# Minibinder mutations against a GNAT family acetyltransferase

The target is an acetyltransferase (GNAT) family protein from Pseudoalteromonadaceae.

Target sequence: MTLTTARLTLRLLNADDWPLFYTLHNDAEVIAKCFDKPSEAQLRAKFNERLKPWQPNSNSPLCLVIVETSTGKEVGVTGFTSSTVPDSQEVGYLLLPNFHGRGYATESLQAVLDYAKSEHAVREFKAVVTEGNIGSEKVLEKCGFQLVDRQLDAYAIGGVLYTDHHFHLSCTDHRA

Starting binder sequence: LEELIRFIERNRDKRELARALREFFAEDPNVEEISRLYFYLSEARRRARREGDPVAYEVYKFLQRRLLQGRI

Folding the sequences together gives this model.
């Protein structure tokens, strides 16, 4: 499975992507407003789960590597978790810092949303972003997500509780 | 691990469950232990959906997000 955009190629995560996956989850700049640095065991379990074949009713997430098509350079990862009966898919992404600010997160997320809608009839998407993570919020807004809830003291990063912002995208059937 | 699973089966309070998960991680679990817990939660979500229990479904989803950092 491969998705393409004007500048990007999105491909399935494979076993050779461990160095990229490790770097994304251990770079302080990448994860500062996302989560604490995971243990290696936690990260390996996360990686192994994302190597499993994805299906619409799978409990395993869909994880795609974002590649800059012109250079072949790996930019980051994107995708979503599925539910056993799709009511909504939670999207997420992590990009290497030197690829921030180029619109790549927005471009790749839009491709993922279009894929889920066209190939699997997914109509509901959500995302959770730590308050203050302005870059991630802008990406979601550009893809049509709306802020629908704030949950105070929802998640701890570095021992400090943060408010989580809940974003939602409902894809009304405009093709009907 | 078994004690954590039994606690999860009997408790729907997200605050208590988040605390239990933090204690699990404080014990420095290995890949197999983490993967087994994740598999259990996946099966539990499937059961909750089949039985029409959306509260339990959301609780198990909440735990899976924290266990494997569900933000990709």
């Amino acid at each position: 499975m491969t998705l393409t955009t004007a500048r990007l190629t999105l491909r399935l995560l494979n076993a050779d992507d461990w160095p990229l996956f490790y770097t994304l989850h251990n770079d302080a700049e990448v994860i500062a407003k996302c989560f604490d640095k995971p243990s290696e065991a936690q990260l390996r379990a996360k990686f192994n789960e994302r190597l499993k074949p994805w299906q619409p009713n799978s409990n395993s997430p869909l994880c795609l590597v974002i590649v800059e098509t012109s250079t072949g350079k790996e930019v980051g990862v994107t995708g979503f978790t599925s539910s056993t009966v799709p009511d909504s898919q939670e999207v997420g992404y992590l990009l290497l810092p030197n690829f921030h600010g180029r619109g790549y997160a927005t471009e790749s997320l839009q491709a993922v949303l279009d894929y889920a809608k066209s190939e699997h009839a997914v109509r509901e998407f959500k995302a959770v972003v730590t308050e203050g993570n302005i870059g991630s919020e802008k990406v979601l807004e550009k893809c049509g997500f709306q802020l629908v809830d704030r949950q105070l003291d929802a998640y701890a990063i570095g021992g400090v509780l943060y408010t989580d912002h809940h974003f939602h995208l409902s894809c009304t059937d405009h093709r009907a | 691990l078994e004690e954590l699973i039994r606690f999860i089966e009997r408790n729907r309070d997200k605050r208590e469950l988040a605390r239990a998960l933090r204690e699990f991680f404080a014990e420095d679990p290995n890949v197999e232990e983490i993967s087994r817990l994740y598999f259990y939660l996946s099966e539990a979500r499937r059961r909750a959906r089949r039985e029409g229990d959306p509260v339990a479904y959301e609780v198990y989803k909440f735990l899976q997000r924290r266990l494997l950092q569900g933000r990709i």

All structures and effects described here are computed, and none is confirmed by experiment.

## Arg46→Asp

The predicted effect of Arg46→Asp on binding, judged against the starting design, is an improvement. Both side chains, on binder helix 3, only graze target Asn59. Elsewhere, binder Tyr57 gains packing against target Val85 and Pro86, and binder Lys61 gains a hydrogen bond to the backbone of target Ser82, suggesting an indirect benefit. This candidate becomes the parent, the design on which further mutations are made.

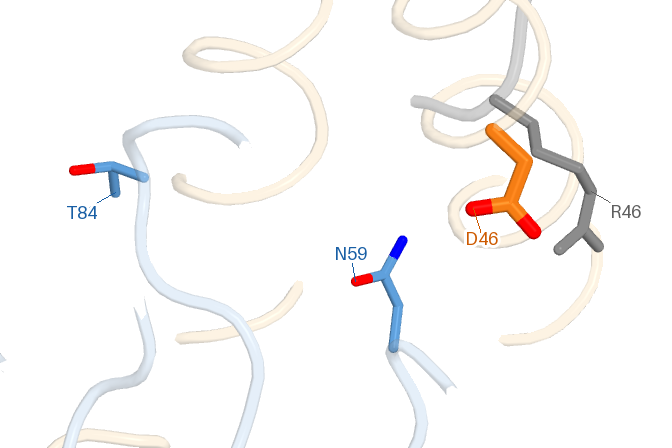
Arg46→Asp, with the old side chain in gray, the new one in orange, and target Asn59 and Thr84 in blue. Throughout, dashed lines are the polar contacts of just the one model drawn; a bond that most other predictions lack is treated as absent in the text.

## Ser35→Leu

The Ser35→Leu mutation severely compromises predicted affinity. The serine, on helix 3, lightly touches target Ala45, whereas the leucine candidate has no reliable placement on the target. There may be too little room for a larger side chain. The parent is kept.

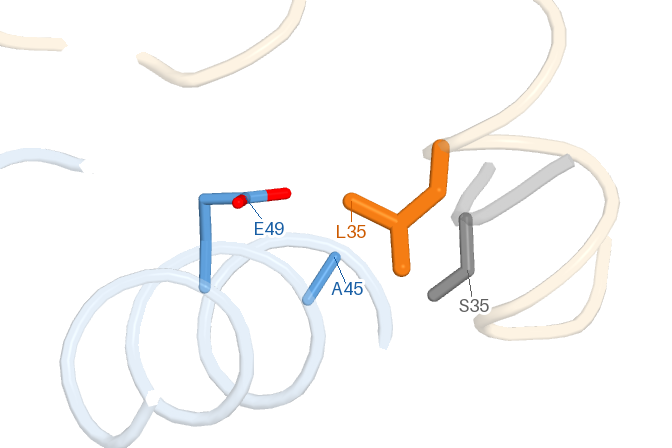
Ser35→Leu with target Ala45 and Glu49.

## Leu68→Arg

Leu68→Arg greatly weakens modelled binding. The leucine, on helix 4, rests against target Ala45 and Lys46; with arginine, the complex becomes uncertain. A positive charge probably suits neither this nonpolar contact nor the nearby lysine. Leucine stays.

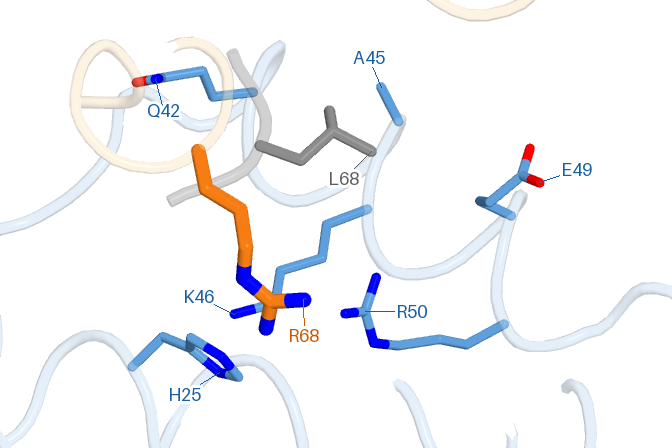
Leu68→Arg laid onto the parent's pose, with target Ala45, Lys46 and Glu49.

## Tyr57→Gly and Arg66→Asp

The joint effect of Tyr57→Gly and Arg66→Asp, both on helix 4, is a reduction in predicted binding. The tyrosine lies against the target loop of Thr84, Val85 and Pro86, while the arginine skims target Gln42, Ala154 and Tyr155. The candidate lacks a dependable pose and is dropped. Losing the ring is a plausible cause, but the mutations cannot be judged separately.

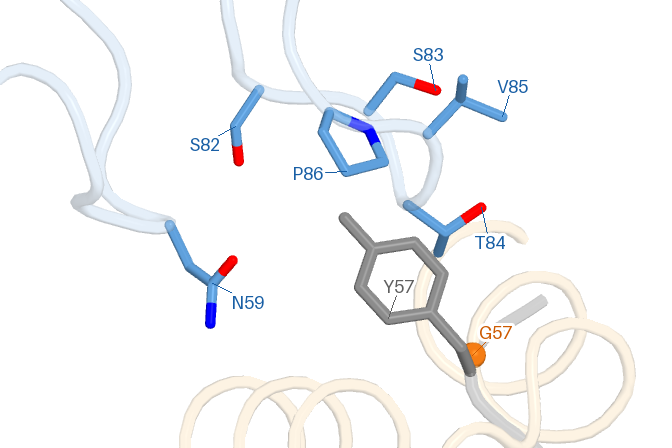
Tyr57→Gly with target Thr84, Val85 and Pro86.

## Val31→Gln

The Val31→Gln mutation sharply lowers expected affinity. The valine, on helix 3, sits against Ala41, Arg44 and Ala45 of a target helix. Glutamine leaves the binding mode unresolved, perhaps because its polar amide fits poorly against the alanines. The parent is unchanged.

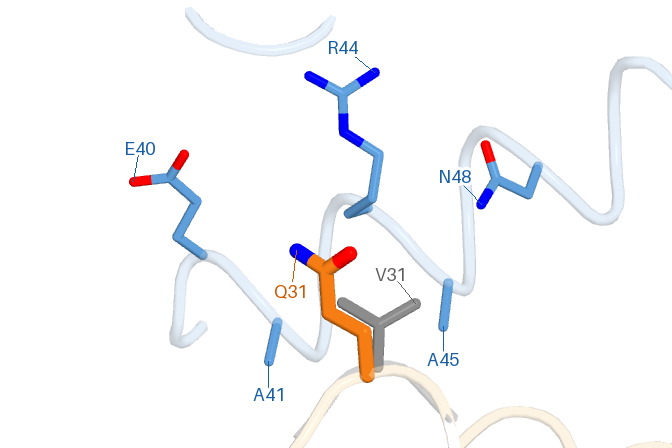
Val31→Gln laid onto the parent's pose, with target Ala41, Arg44 and Ala45.

## Ile72→Thr

Ile72→Thr greatly weakens predicted binding. The binder's terminal isoleucine contacts target strand residues Gly92 and Tyr93, and its backbone hydrogen-bonds to target Lys46. The threonine candidate cannot be placed with confidence and is discarded. A smaller, more polar side chain probably anchors the tail less well.

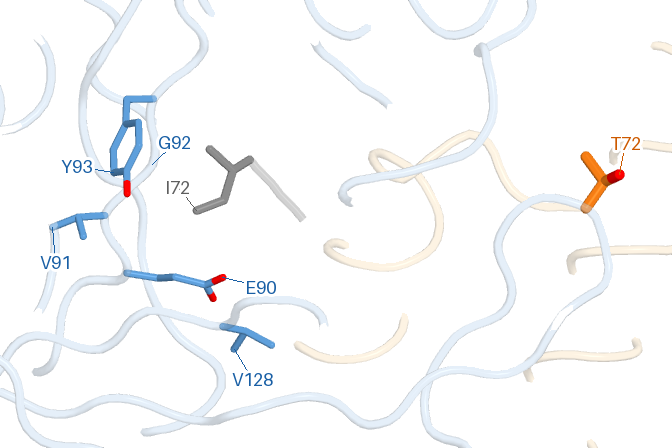
Ile72→Thr laid onto the parent's pose, with target Gly92 and Tyr93.

## Arg71→Val

The computed effect of Arg71→Val on binding is an improvement. In the binder's tail, arginine hydrogen-bonds to target Thr130, contacts Tyr155 and forms a salt bridge with Asp164. Valine instead settles against target Phe80, Thr81, Glu90, Val91 and Gly92, with a backbone hydrogen bond to target Arg50. Binder Gln69 also gains contacts with target Phe35 and Asp36. A compact nonpolar residue appears to seat the tail better on the strands, and this candidate becomes the parent.

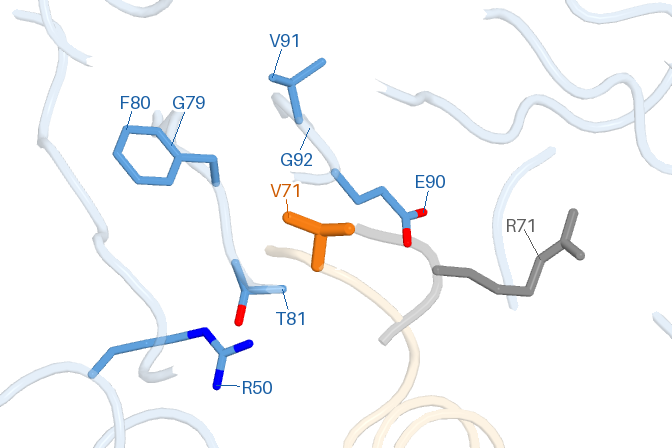
Arg71→Val, with the old binder laid onto the new pose, beside target Arg50, Phe80 and Glu90.

## Tyr57→Val

The Tyr57→Val mutation compromises predicted affinity. Tyrosine covers target Thr84, Val85 and Pro86 and hydrogen-bonds to the backbone of Ser83, whereas valine scarcely reaches Thr84. Binder Arg49 also loses its salt bridge to target Asp87. Valine seems unable to replace the ring's broad face, and tyrosine is retained.

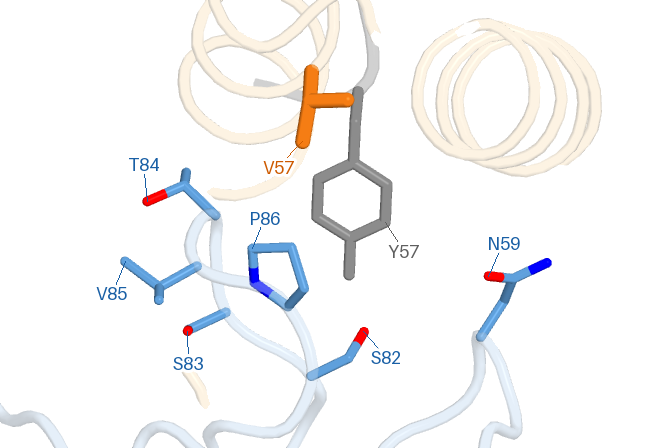
Tyr57→Val with target Ser83, Thr84, Val85 and Pro86.

## Val31→Leu

Val31→Leu has essentially no effect on modelled binding. Leucine keeps the contacts with target Arg44 and Ala45 but gives up Ala41. Set beside the glutamine result, this suggests that nonpolar character matters more here than exact shape. The parent keeps valine.

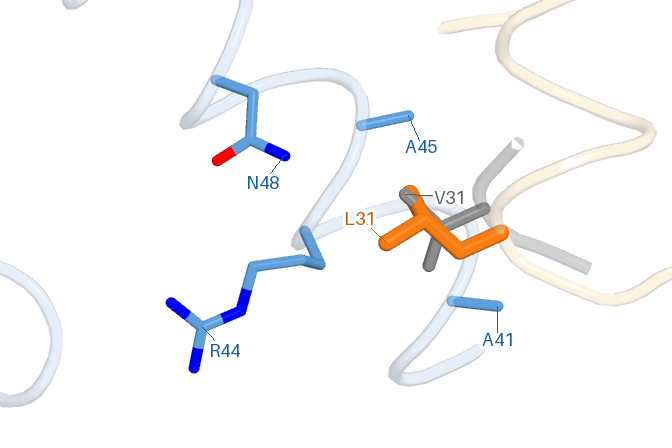
Val31→Leu with target Ala41, Arg44 and Ala45.

## Val71→Pro

Judged against the parent, the predicted effect of Val71→Pro is an improvement. Proline retains the backbone hydrogen bond to target Arg50, although its packing narrows to target Glu90 and Val91. The backbone of binder Gly70 now also bonds to that arginine. Proline's ring may hold the tail in a favorable shape, and the mutation is carried forward.

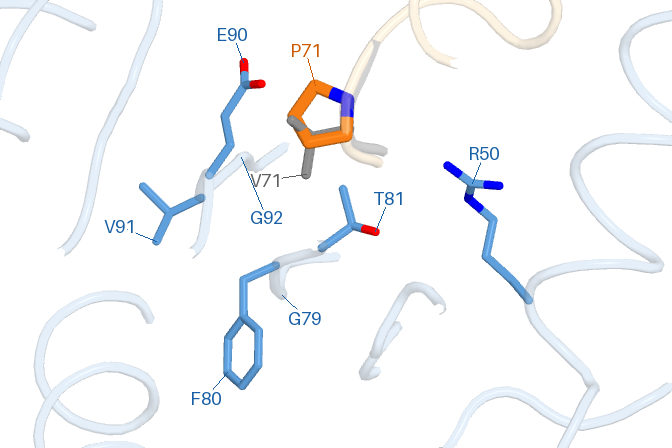
Val71→Pro with target Arg50, Glu90 and Val91.

## Arg49→Asn and Ile72→Asp

Together, Arg49→Asn and Ile72→Asp severely compromise expected affinity. In the parent, Arg49 on helix 3 pairs with target Asp87, and binder Ile72 lies on target Val77, Thr78, Gly79 and Gly92. No credible pose emerges for the candidate. The removal of the salt bridge and a charge at the nonpolar anchor could each contribute. Neither mutation is kept.

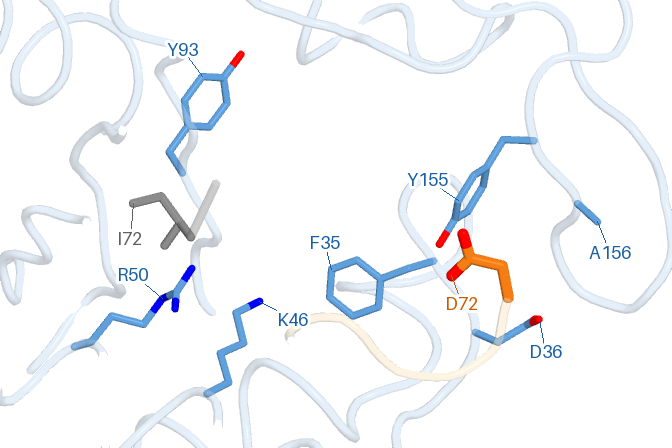
Ile72→Asp laid onto the parent's pose, with target Lys46, Arg50 and Tyr93.

## Tyr57→Leu

Tyr57→Leu greatly weakens computed binding. Tyrosine rests on target Thr84 and Pro86, while leucine makes no lasting contact. Binder Arg49 loses its salt bridge, and binder Lys61 loses hydrogen bonds to target Thr81 and the Ser82 backbone. Hydrophobicity alone appears insufficient here, and the parent stands.

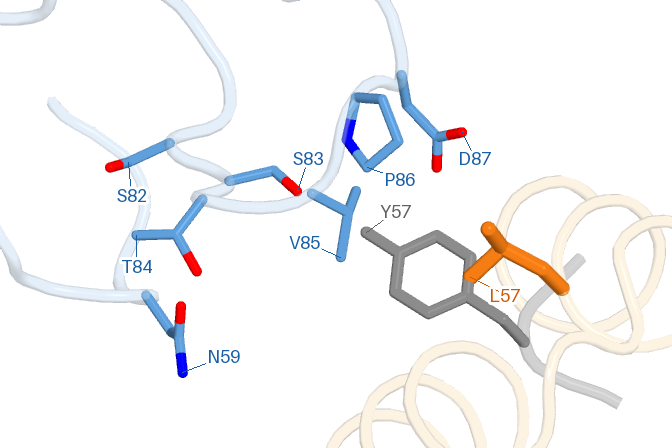
Tyr57→Leu with target Thr84, Pro86 and Asp87.

## Arg65→Trp

The effect of Arg65→Trp on predicted binding is a reduction. This helix 4 arginine both lies against target Glu90 and forms a salt bridge with it. Tryptophan preserves only the packing, which suggests that the charge pairing is useful. Arginine stays.

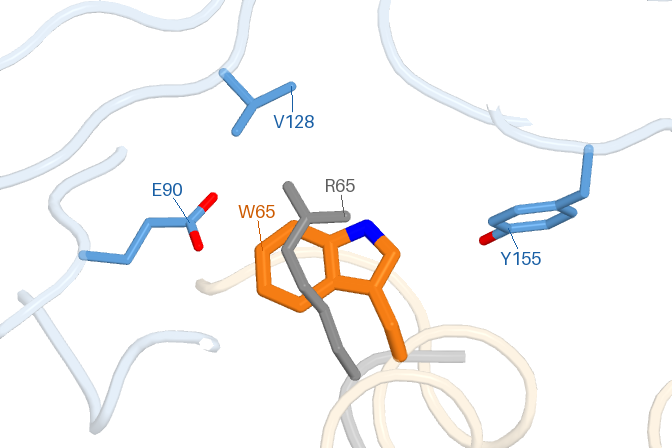
Arg65→Trp with target Glu90, Val128 and Tyr155.

## Phe39→Asp and Tyr57→Phe

The Phe39→Asp and Tyr57→Phe mutations jointly boost predicted affinity. On helix 3, Phe39 has no persistent target contact, whereas aspartate forms a salt bridge with target Lys52. Binder Phe57 keeps the ring against target Thr84 and Pro86 and adds Asn59, to which binder Arg49 and Lys61 now hydrogen-bond. Binder Pro71 loses its bond to target Arg50. Either mutation could account for the gain, and both enter the parent.

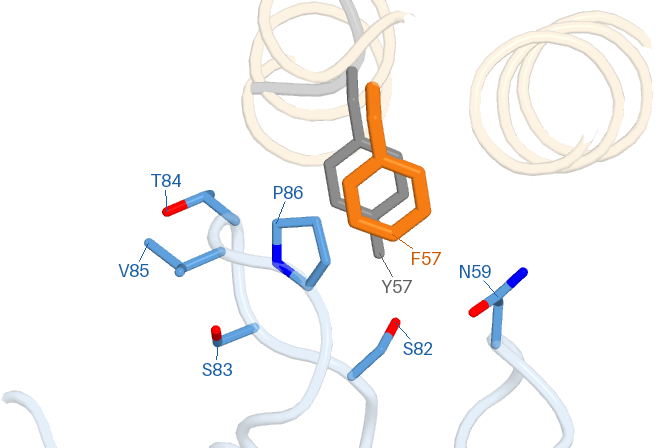
Tyr57→Phe with target Asn59, Thr84 and Pro86.

## Leu68→Trp

Leu68→Trp weakens modelled binding. Tryptophan keeps leucine's contacts with target Ala45, Lys46 and Glu49 and adds Arg50. However, binder Gln69 loses its packing against target Pro38 and Gln42 and its backbone hydrogen bond to target Lys46. The bulky indole may displace the start of the tail, and it is not adopted.

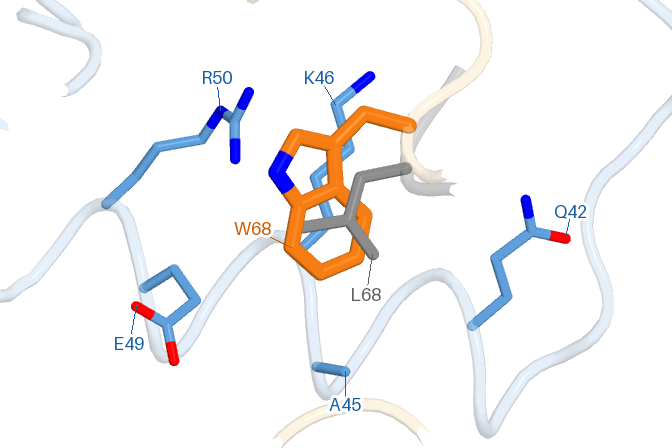
Leu68→Trp with target Ala45, Lys46, Glu49 and Arg50.

## Phe57→Leu

The predicted effect of Phe57→Leu on binding is a large reduction. The ring's contacts with target Asn59, Thr84 and Pro86 disappear, and binder Lys61 loses hydrogen bonds to target Asn59 and Ser82. With no hydroxyl involved, this comparison points to the aromatic ring itself. Phenylalanine is retained.

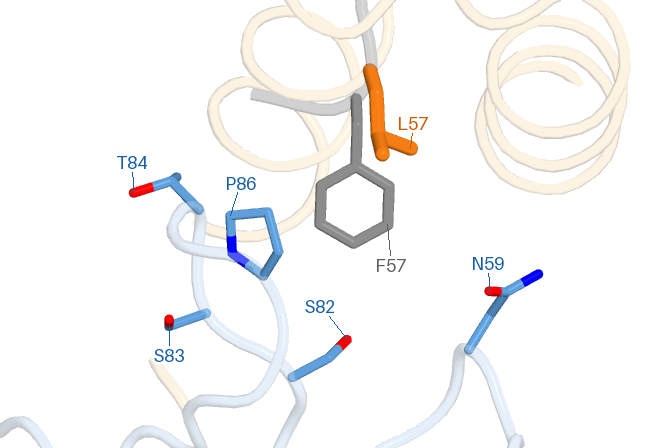
Phe57→Leu with target Asn59, Thr84 and Pro86.

## Leu68→Phe

The Leu68→Phe mutation leaves expected affinity about the same. Phenylalanine still contacts target Ala45 and Lys46, but loses Glu49 and the backbone hydrogen bond to Lys46. The contacts do not explain why these losses cost so little. The parent keeps leucine.

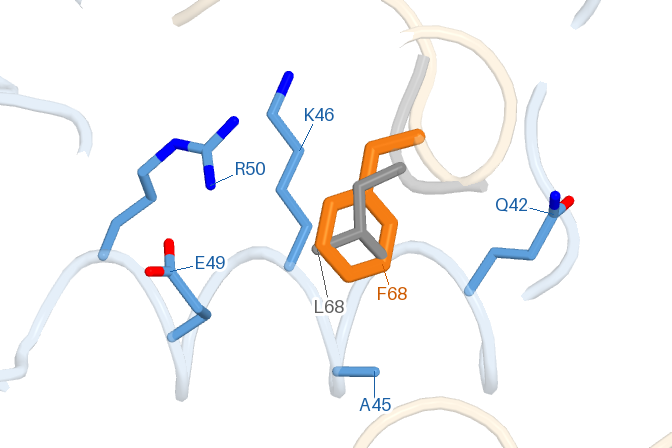
Leu68→Phe with target Ala45, Lys46 and Glu49.

## Final design and target preferences

The best design carries Phe39→Asp, Arg46→Asp, Tyr57→Phe and Arg71→Pro, the last by way of valine. Its predicted binding is far better than that of the starting design, and its interface is modelled with confidence.

Final binder sequence: LEELIRFIERNRDKRELARALREFFAEDPNVEEISRLYDYLSEARDRARREGDPVAFEVYKFLQRRLLQGPI

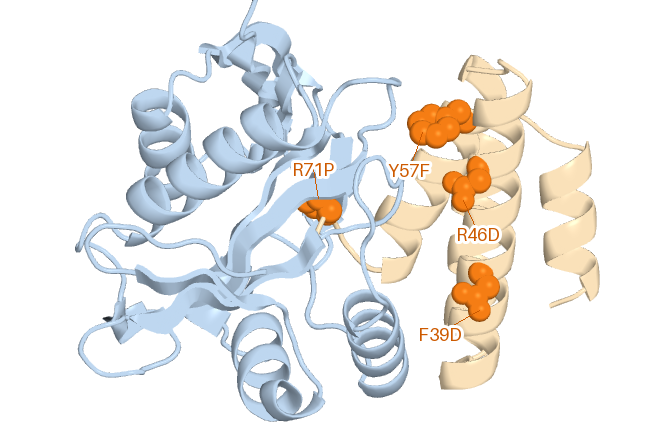
The final complex, with the target in pale blue, the binder in pale orange and side chains that differ from the start as orange spheres.

The predictions favor nonpolar binder residues against the target helix around Ala45: valine or leucine at position 31, and leucine or phenylalanine at 68. On the target strands, they favor isoleucine at binder position 72, preceded by proline or, less strongly, valine at 71. Against the target loop bearing Thr84 and Pro86, they favor an aromatic ring at binder position 57.

Polar contacts surround these anchors in the model. Binder Arg65 pairs with target Glu90, binder Arg49 with target Asp87, and binder Asp39 with target Lys52, while binder Lys61 hydrogen-bonds to target Asn59, Thr81 and Ser82. Of these binder residues, only Arg65 is tested alone. Aspartate is also preferred to arginine at binder position 46.

The predictions argue against polar or charged replacements at binder positions 31, 68 and 72, aliphatic side chains at 57, leucine in place of the small Ser35, and tryptophan at 65 or 68.